Designing a nanobody against methyltransferase type 11

How do you bind a surface where greasy side chains lie among charges of both signs? Covering a nonpolar patch is usually favorable, but covering the polar groups beside it strips away their water, and that cost has to be repaid. This is the problem posed by our site, made mostly of strands and loops, on methyltransferase type 11 from Spirochaeta thermophila.

Here is the target sequence: MREFFDRIQGYYVKRLKKFSRSPRERHLAVGWESRDAQERRFRVLLDHVPLEGGSLLDVGCGLGDLYGFLKREGVACDYTGMDILPAMVEQARTSWPEGRFMVGDVCSEDLFPPHSFDVVYASGMFNLRVKDNYAFLGRALGVFRSLARRAVVCSMLSVKSPFPEPEYFYYEVDRVRRLAEAGPWRVEVMEHYMDNDLTLVCRKGGL

And here is the starting nanobody: DVQLVESGGGLVQPGGSLRLSCAASESLSSVDRMAWYRQGPGEQRELVAVIFADGFPKYADSVKGRFTISRDNAKNMVYLLMSNLRPEDTAVYYCNRVNQPPWGQGTQVTVSS

The predicted pose of the binder on its target:
């Protein structure tokens, strides 16, 4: 866990210093190829899970771009953004003064009572290569399911990526699906919106 | 360096009410999260309620609708208003900056006829 934090901090602090001076480049500070690519991932969330009038936890919120996206789309929800990096939260608060952003690691800390949010979302937080990425994903999903009343949605890099890079980890759909299946949760995986990404949708529904 | 002192506990009948108080030795205005925890006999400490700097609260299912967490920035106080108390609410209650040692002594709440 500490190795993972140190790697994330080293990677994103460096990029934040390099790219955060320009609105055109803020997506590069969080490691995305383009603003369009970032928003395609957000669109999958919006299209597959009802957010209006509900509560949403954005784990690894970065600069708060999902909050900005939801505002532009006219989606009224009770948004909470969380990131382990203080520098990311500081920038998110500067960009979005009305937004609720905080520093914390929901996976290592007891920050919320169970079932505190209707939806838990994480985009891209699983992408940096660590010692055991599937173990990390599995632990995170366990925590997210405990916090979510209705849905858990996670995007991550897919093994079908045409240009893999050594610093990233790329996930297999079948392994992700097996990790996500637990009890009453129904699991769906989407891949069609991009050639390098998958989105896992877990819904707490009928048994 | 921050001291948190819990008070307001006591013996109360089922269905009764209590208001717990948490006094901080320093300003809470920059503290993102304050929480109440409880620990029953032989139990693990559990998170009961959280309040964020903007006043947004979250509650454990077991207390939702019965407990209200609040804060008074002018007085550096955090409160837990407990209504419709049940025997299973019997515990030592702790105020904390969300799982950050050191813990205070807590305040005992006992719900019994």
């Amino acid at each position: 866990m500490r190795e993972f934090f140190d790697r994330i901090q080293g990677y994103y602090v460096k990029r934040l210093k390099k790219f955060s001076r320009s609105p055109r480049e803020r997506h590069l500070a969080v490691g995305w190829e383009s603003r369009d690519a970032q928003e395609r991932r957000f669109r999958v969330l919006l299209d597959h899970v009802p957010l209006e009038g509900g509560s949403l936890l954005d784990v690894g919120c970065g600069l708060g771009d999902l909050y900005g996206f939801l505002k532009r789309e006219g989606v009224a929800c009770d948004y909470t953004g969380m990131d382990i990096l203080p520098a990311m939260v500081e920038q998110a608060r500067t960009s979005w003064p009305e937004g609720r952003f905080m520093v914390g690691d929901v996976c290592s800390e007891d920050l919320f009572p169970p079932h505190s949010f209707d939806v838990v979302y994480a985009s891209g937080m699983f992408n940096l290569r660590v010692k055991d990425n599937y173990a990390f994903l599995g632990r995170a999903l366990g925590v997210f399911r405990s916090l979510a009343r209705r849905a858990v949605v996670c995007s991550m890099l897919s093994v079908k990526s045409p240009f893999p890079e050594p610093e990233y980890f790329y996930y297999e759909v079948d392994r992700v699906r097996r990790l996500a299946e637990a009890g009453p949760w129904r699991v769906e995986v989407m891949e069609h919106y991009m050639d390098n990404d998958l989105t896992l949708v877990c819904r707490k529904g009928g048994l | 360096d921050v001291q948190l002192v819990e008070s307001g506990g006591g013996l109360v009948q089922p269905g009764g009410s209590l208001r717990l108080s948490c006094a901080a030795s320093e300003s809470l205005s920059s503290v993102d999260r304050m929480a109440w925890y409880r620990q029953g006999p032989g139990e693990q400490r559990e998170l009961v309620a959280v309040i964020f700097a903007d006043g947004f609260p979250k509650y454990a299912d077991s207390v939702k609708g019965r407990f209200t967490i609040s804060r008074d920035n002018a007085k550096n106080m955090v409160y837990l208003l407990m209504s419709n108390l049940r025997p299973e609410d019997t515990a030592v209650y702790y105020c904390n900056r969300v799982n950050q040692p050191p813990w205070g002594q807590g305040t005992q709440v006992t719900v019994s006829s």

Residues are numbered sequentially along each chain, without an antibody numbering scheme. All the structures and binding outcomes that follow are computed predictions, and none has been measured.

In the starting model, the binder's CDR2 lays F52, D54 and F56 around target R100, while its K58 reaches target S116 and F117. From CDR1, D32 pairs with target R93 and R33 rests on target M102. Framework L47 covers target F112 and P113, and V98 of CDR3 meets target L111. Each trial makes one mutation in the best binder so far, which we call the parent.

Trial 1 is K58A, and it ranks about the same as the parent. This CDR2 lysine hydrogen-bonds to the backbone of target S116 and lies against S116 and F117, whereas alanine only grazes that loop. Other contacts shift too: binder D32 loses its salt bridge, for example, while binder F56 trades target D78 for M102 and F117. The gains may offset the losses, and we keep the lysine.

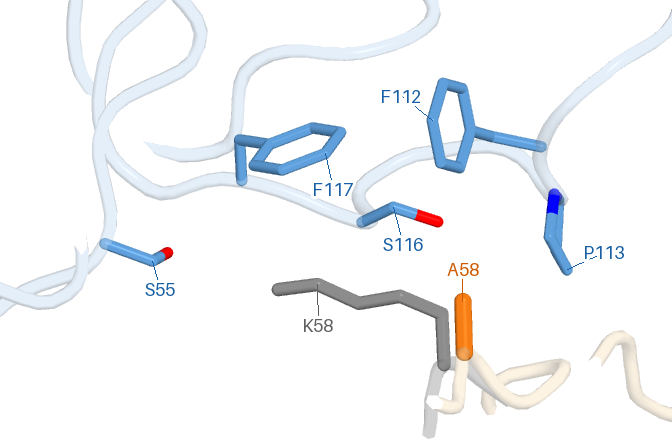
K58A beside target F112, P113, S116 and F117, with the old side chain in gray, the new one in orange and target residues in blue. In every panel, a dashed line is a polar contact in that particular model; the text goes by what most predictions agree on, which may be fewer bonds.

In trial 2, K58D ranks worse. Where lysine holds the S116 loop of the target, aspartate leaves the binder without a reliable pose. Since alanine is tolerated, the likely trouble is the negative charge, perhaps because target D78 is nearby.

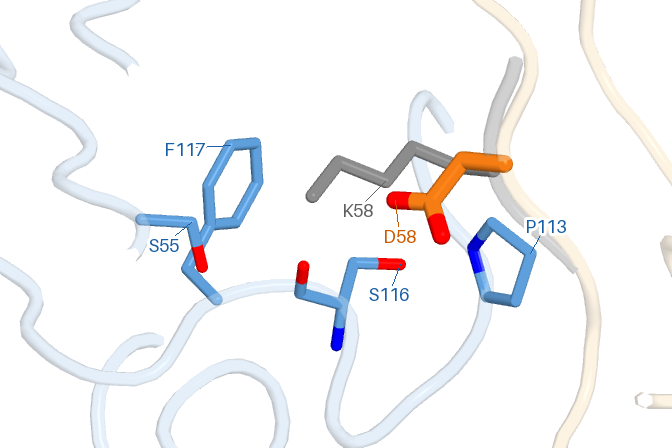
K58D laid onto the parent's pose, near target P113, S116 and F117.

Trial 3, D32Y, also ranks worse. The mutation removes the CDR1 salt bridge to R93, on a target helix, and no convincing complex emerges. Either the lost charge or the bulky ring could be responsible.

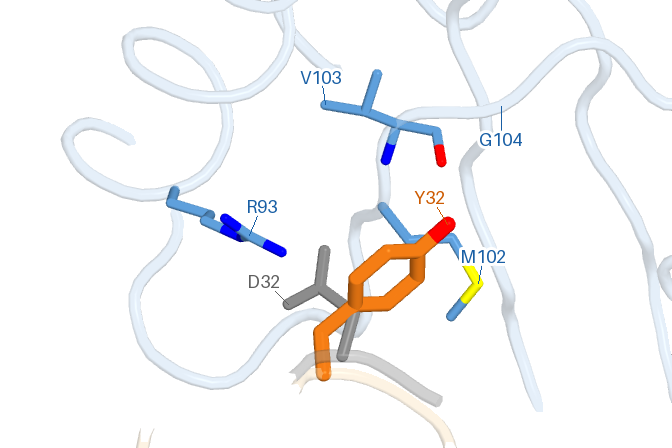
D32Y laid onto the parent's pose, near target R93, M102 and V103.

With Y59K in trial 4, the design ranks worse. This CDR2 tyrosine only brushes target P113, yet the lysine variant cannot be placed with confidence. So slight a contact does not explain the result.

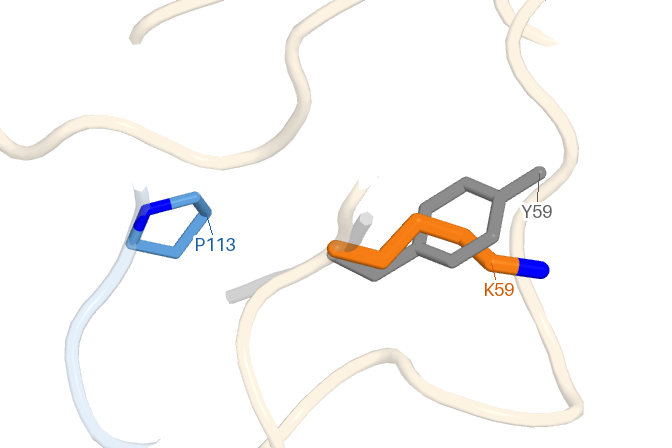
Y59K beside target P113.

Trial 5 makes F52Q, which ranks worse. In the parent, this CDR2 ring lies against target R100, M102 and F112, and with glutamine the pose becomes uncertain. A polar amide is probably a poor substitute on a patch of methionine, phenylalanine and the hydrocarbon stem of arginine.

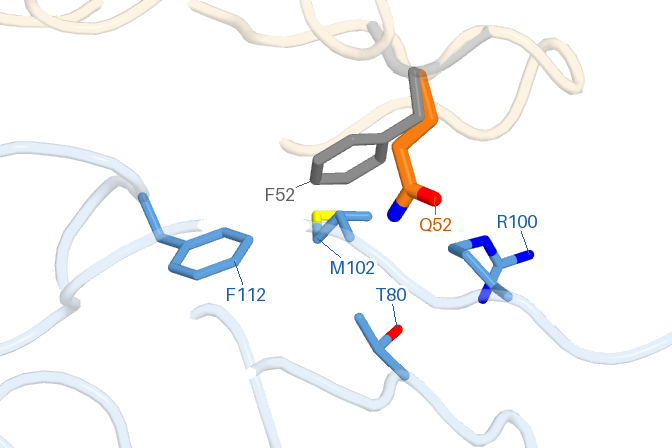
F52Q laid onto the parent's pose, among target T80, R100, M102 and F112.

F56K, in trial 6, ranks worse as well. The CDR2 phenylalanine covers target D78 and R100, and its replacement yields no dependable model. Lysine could in principle pair with the aspartate, but repulsion from the arginine may outweigh that.

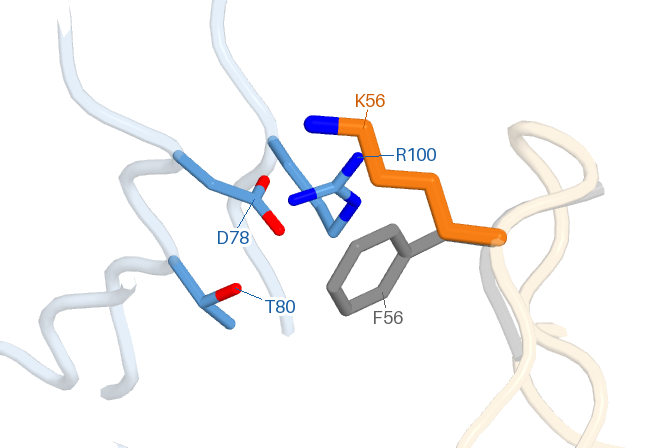
F56K laid onto the parent's pose, facing target D78, T80 and R100.

Trial 7 is Y59A, and it ranks worse. Again only a glancing contact with target P113 is at stake, and again the pose is unsettled. Two very different replacements faring badly suggests that the tyrosine supports the binder's own structure, though the contacts cannot show this.

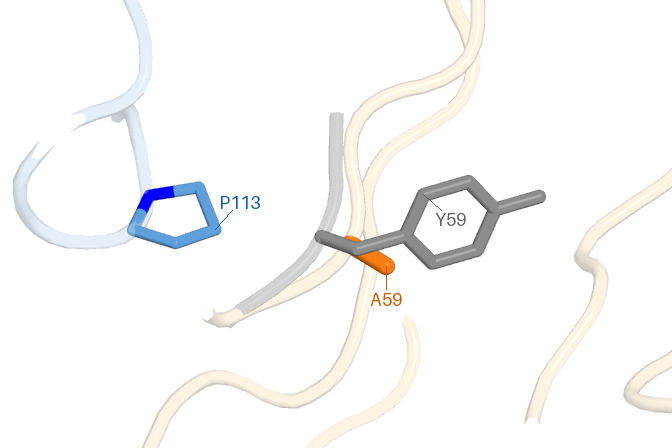
Y59A laid onto the parent's pose, beside target P113.

In trial 8, F56M ranks better and becomes the parent. Methionine touches the same target residues as phenylalanine, D78 and R100, so no new partner explains the gain. A flexible, uncharged chain may fit across these strand residues more comfortably than a rigid ring, without bringing lysine's charge.

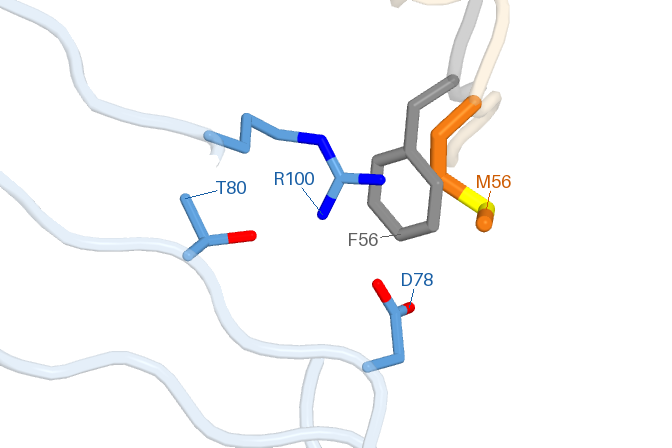
F56M facing target D78, T80 and R100.

Trial 9 makes V98R, which ranks far better. Valine at this CDR3 position simply leans on target L111. Arginine keeps that contact, forms a salt bridge with target E109 and hydrogen-bonds to the backbone of target V103. CDR1 adjusts as well: D32 gains a hydrogen bond to that same backbone, while R33 switches from V103 to the backbone of target D110 and L111. A long stem with a charged tip seems well suited to a spot where leucine sits near glutamate. The parent now carries F56M+V98R.

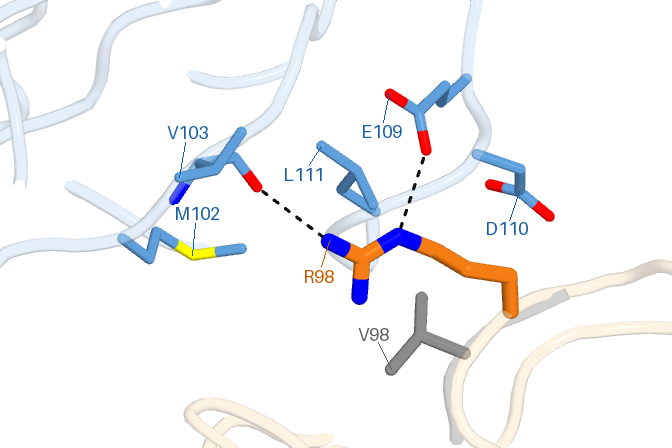
V98R among target V103, E109, D110 and L111.

Trial 10 repeats K58D on this parent, and it ranks far worse. By now the lysine has a salt bridge to target D78, in addition to its hold on S116 and F117. The aspartate variant has no trustworthy pose, consistent with an attraction turning into a repulsion.

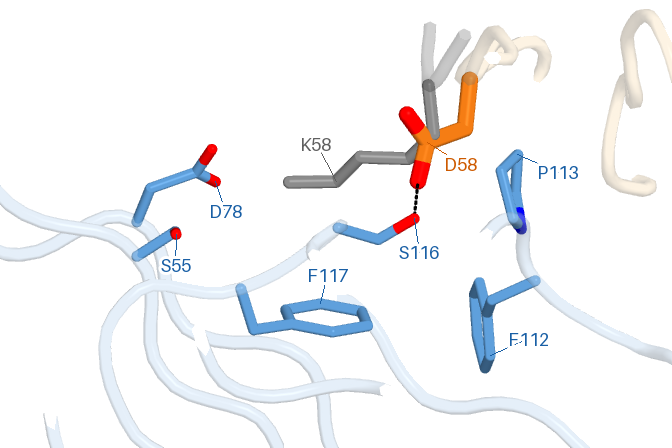
K58D near target D78, S116 and F117.

With D54T in trial 11, the design ranks far worse. Threonine still touches target R100 but cannot reproduce the CDR2 aspartate's salt bridge. Binder D32 also loses its contacts with target R93, M102 and V103, while binder K58 picks up target P113. The charge pair may therefore help position more than its own loop.

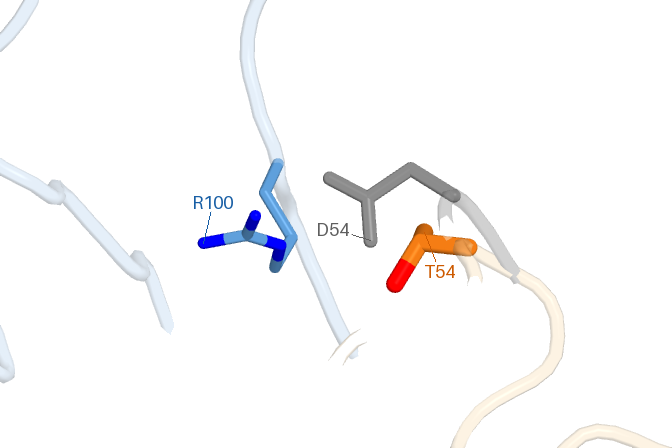
D54T beside target R100.

Trial 12, N99R, leaves the ranking essentially unchanged. The CDR3 asparagine scarcely reaches target D110. Arginine settles against it without forming a salt bridge, and binder M56 loses contact with target D78. Bringing opposite charges together is apparently not enough here, and the parent stays.

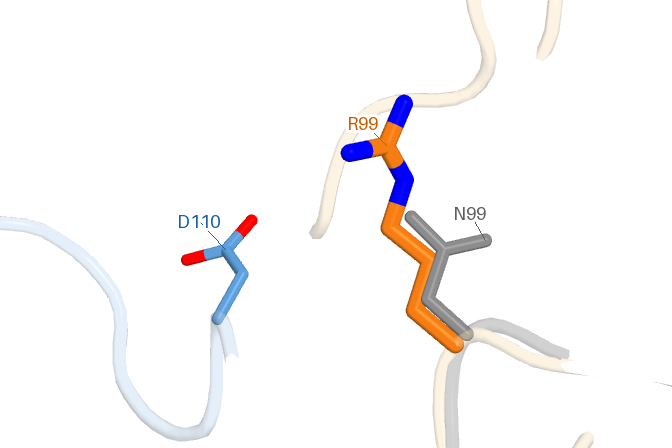
N99R beside target D110.

In trial 13, D32Q ranks worse. The aspartate pairs with target R93, touches M102 and hydrogen-bonds to the V103 backbone, whereas glutamine merely rests against R93. Binder R33 also loses its bond to the backbone of target D110. Taken with the tyrosine result, this suggests a preference for a short, acidic side chain.

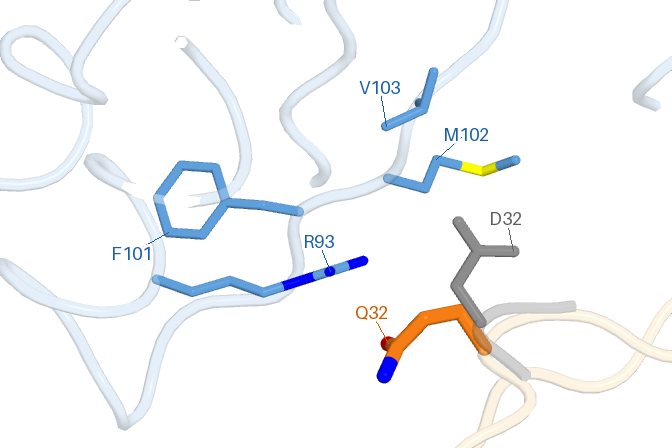
D32Q near target R93, M102 and V103.

Trial 14 is D54M, and it ranks far worse. Methionine cannot form the salt bridge to target R100, and the binder finds no well-defined placement. The side chain that helps at binder position 56 evidently does not suit position 54, although both face the same arginine.

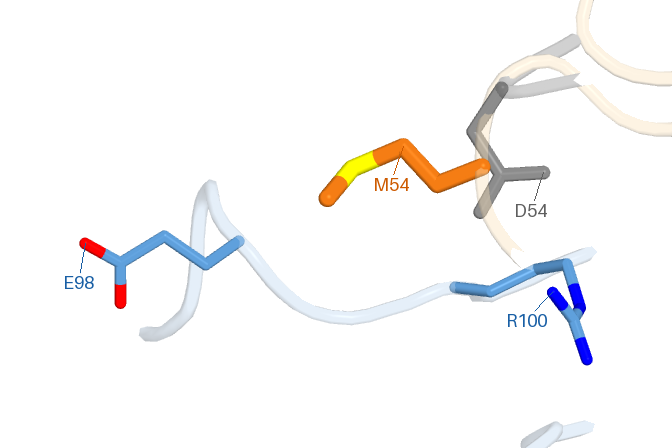
D54M near target E98 and R100.

D54F, in trial 15, likewise ranks far worse. An aromatic ring can stack on an arginine, but no credible pose shows it doing so on target R100. Polar, flexible and aromatic replacements have all fallen well short, which points to the negative charge they all lack.

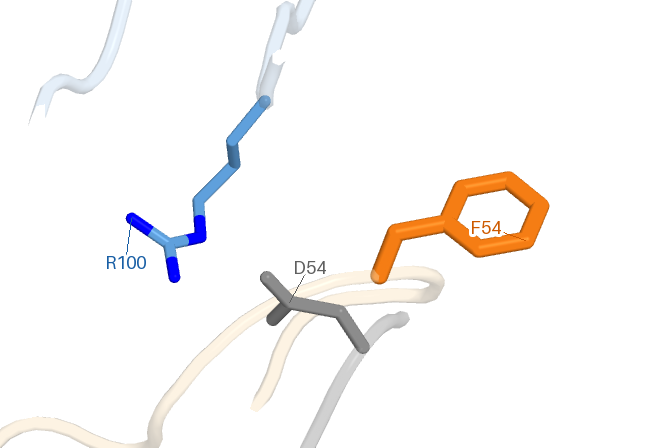
D54F beside target R100.

Trial 16 makes R98M, which ranks far worse. Methionine preserves the contact with target L111 but gives up the E109 salt bridge and the V103 hydrogen bond. Binder M56 slips off target D78, and new framework contacts, from Y37 to target D110 and from L47 to target L111, do not rescue the design. With both valine and methionine trailing arginine, the advantage probably lies in its charged tip.

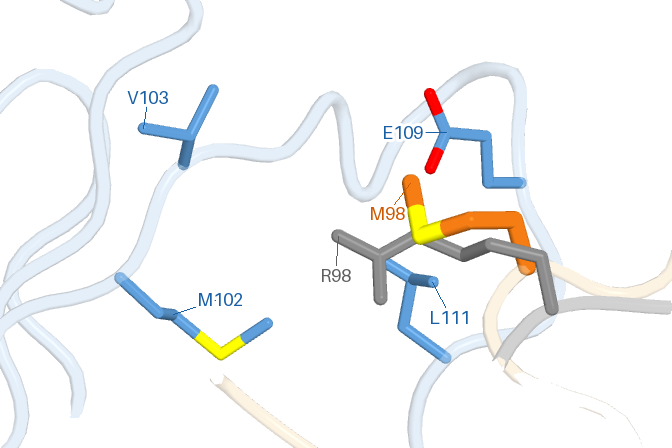
R98M among target V103, E109 and L111.

In trial 17, R33I ranks better and is kept. Isoleucine maintains the CDR1 contacts with target M102 and L111 while giving up arginine's hydrogen bonds to the D110 and L111 backbone. Binder V50 gains target P113, while binder D32 loses its bond to target V103 and binder L47 loses touch with target D110. Why might losing hydrogen bonds help? Plausibly they do not repay the cost of holding a charge against nonpolar residues, especially with binder R98 close by.

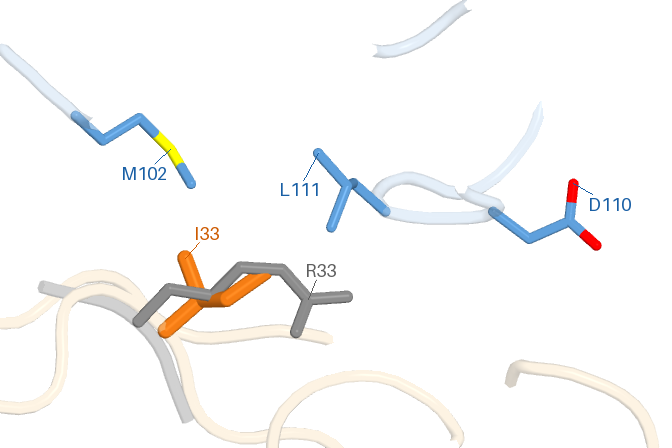
R33I among target M102, D110 and L111.

The best design overall is thus R33I+F56M+V98R. It ranks far better than the start, and its interface is predicted with confidence.

Here is its sequence: DVQLVESGGGLVQPGGSLRLSCAASESLSSVDIMAWYRQGPGEQRELVAVIFADGMPKYADSVKGRFTISRDNAKNMVYLLMSNLRPEDTAVYYCNRRNQPPWGQGTQVTVSS

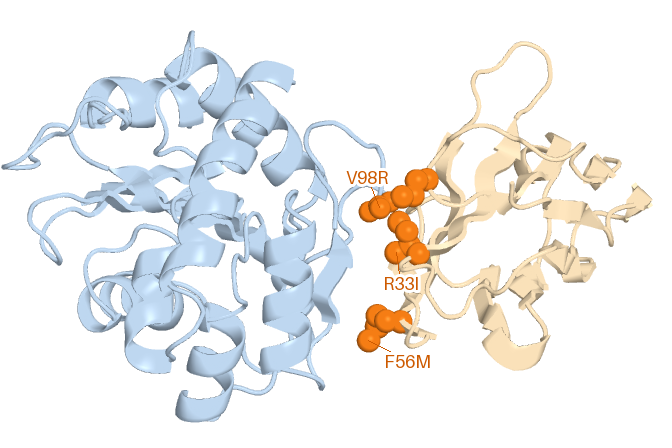
The whole final complex, with the target in pale blue, the binder in pale orange and the side chains changed by R33I+F56M+V98R as orange spheres.

So what does this target want from a binder? The predictions favor nonpolar side chains over its greasy patch: binder I33 on target M102 and L111, binder F52 on target M102 and F112, and binder L47 and V50 around target P113, though those last two are never varied. At binder position 56, they favor a flexible, neutral methionine across target D78 and R100.

Around that patch they favor matched charges, above all an aspartate at binder position 54 for target R100, and an arginine at binder position 98 for target E109 and the V103 backbone. Binder K58 pairs with target D78, although alanine is tolerated there in the starting design. Binder D32 and Y59 outrank their replacements for less certain reasons, since D32 retains only its contact with target M102 in the final model and Y59 hardly meets the target.

For predicted binding, the things to avoid in the binder are a neutral residue at 54 or 98, an acid at 58, a lysine at 56 and a polar amide in place of the ring at 52.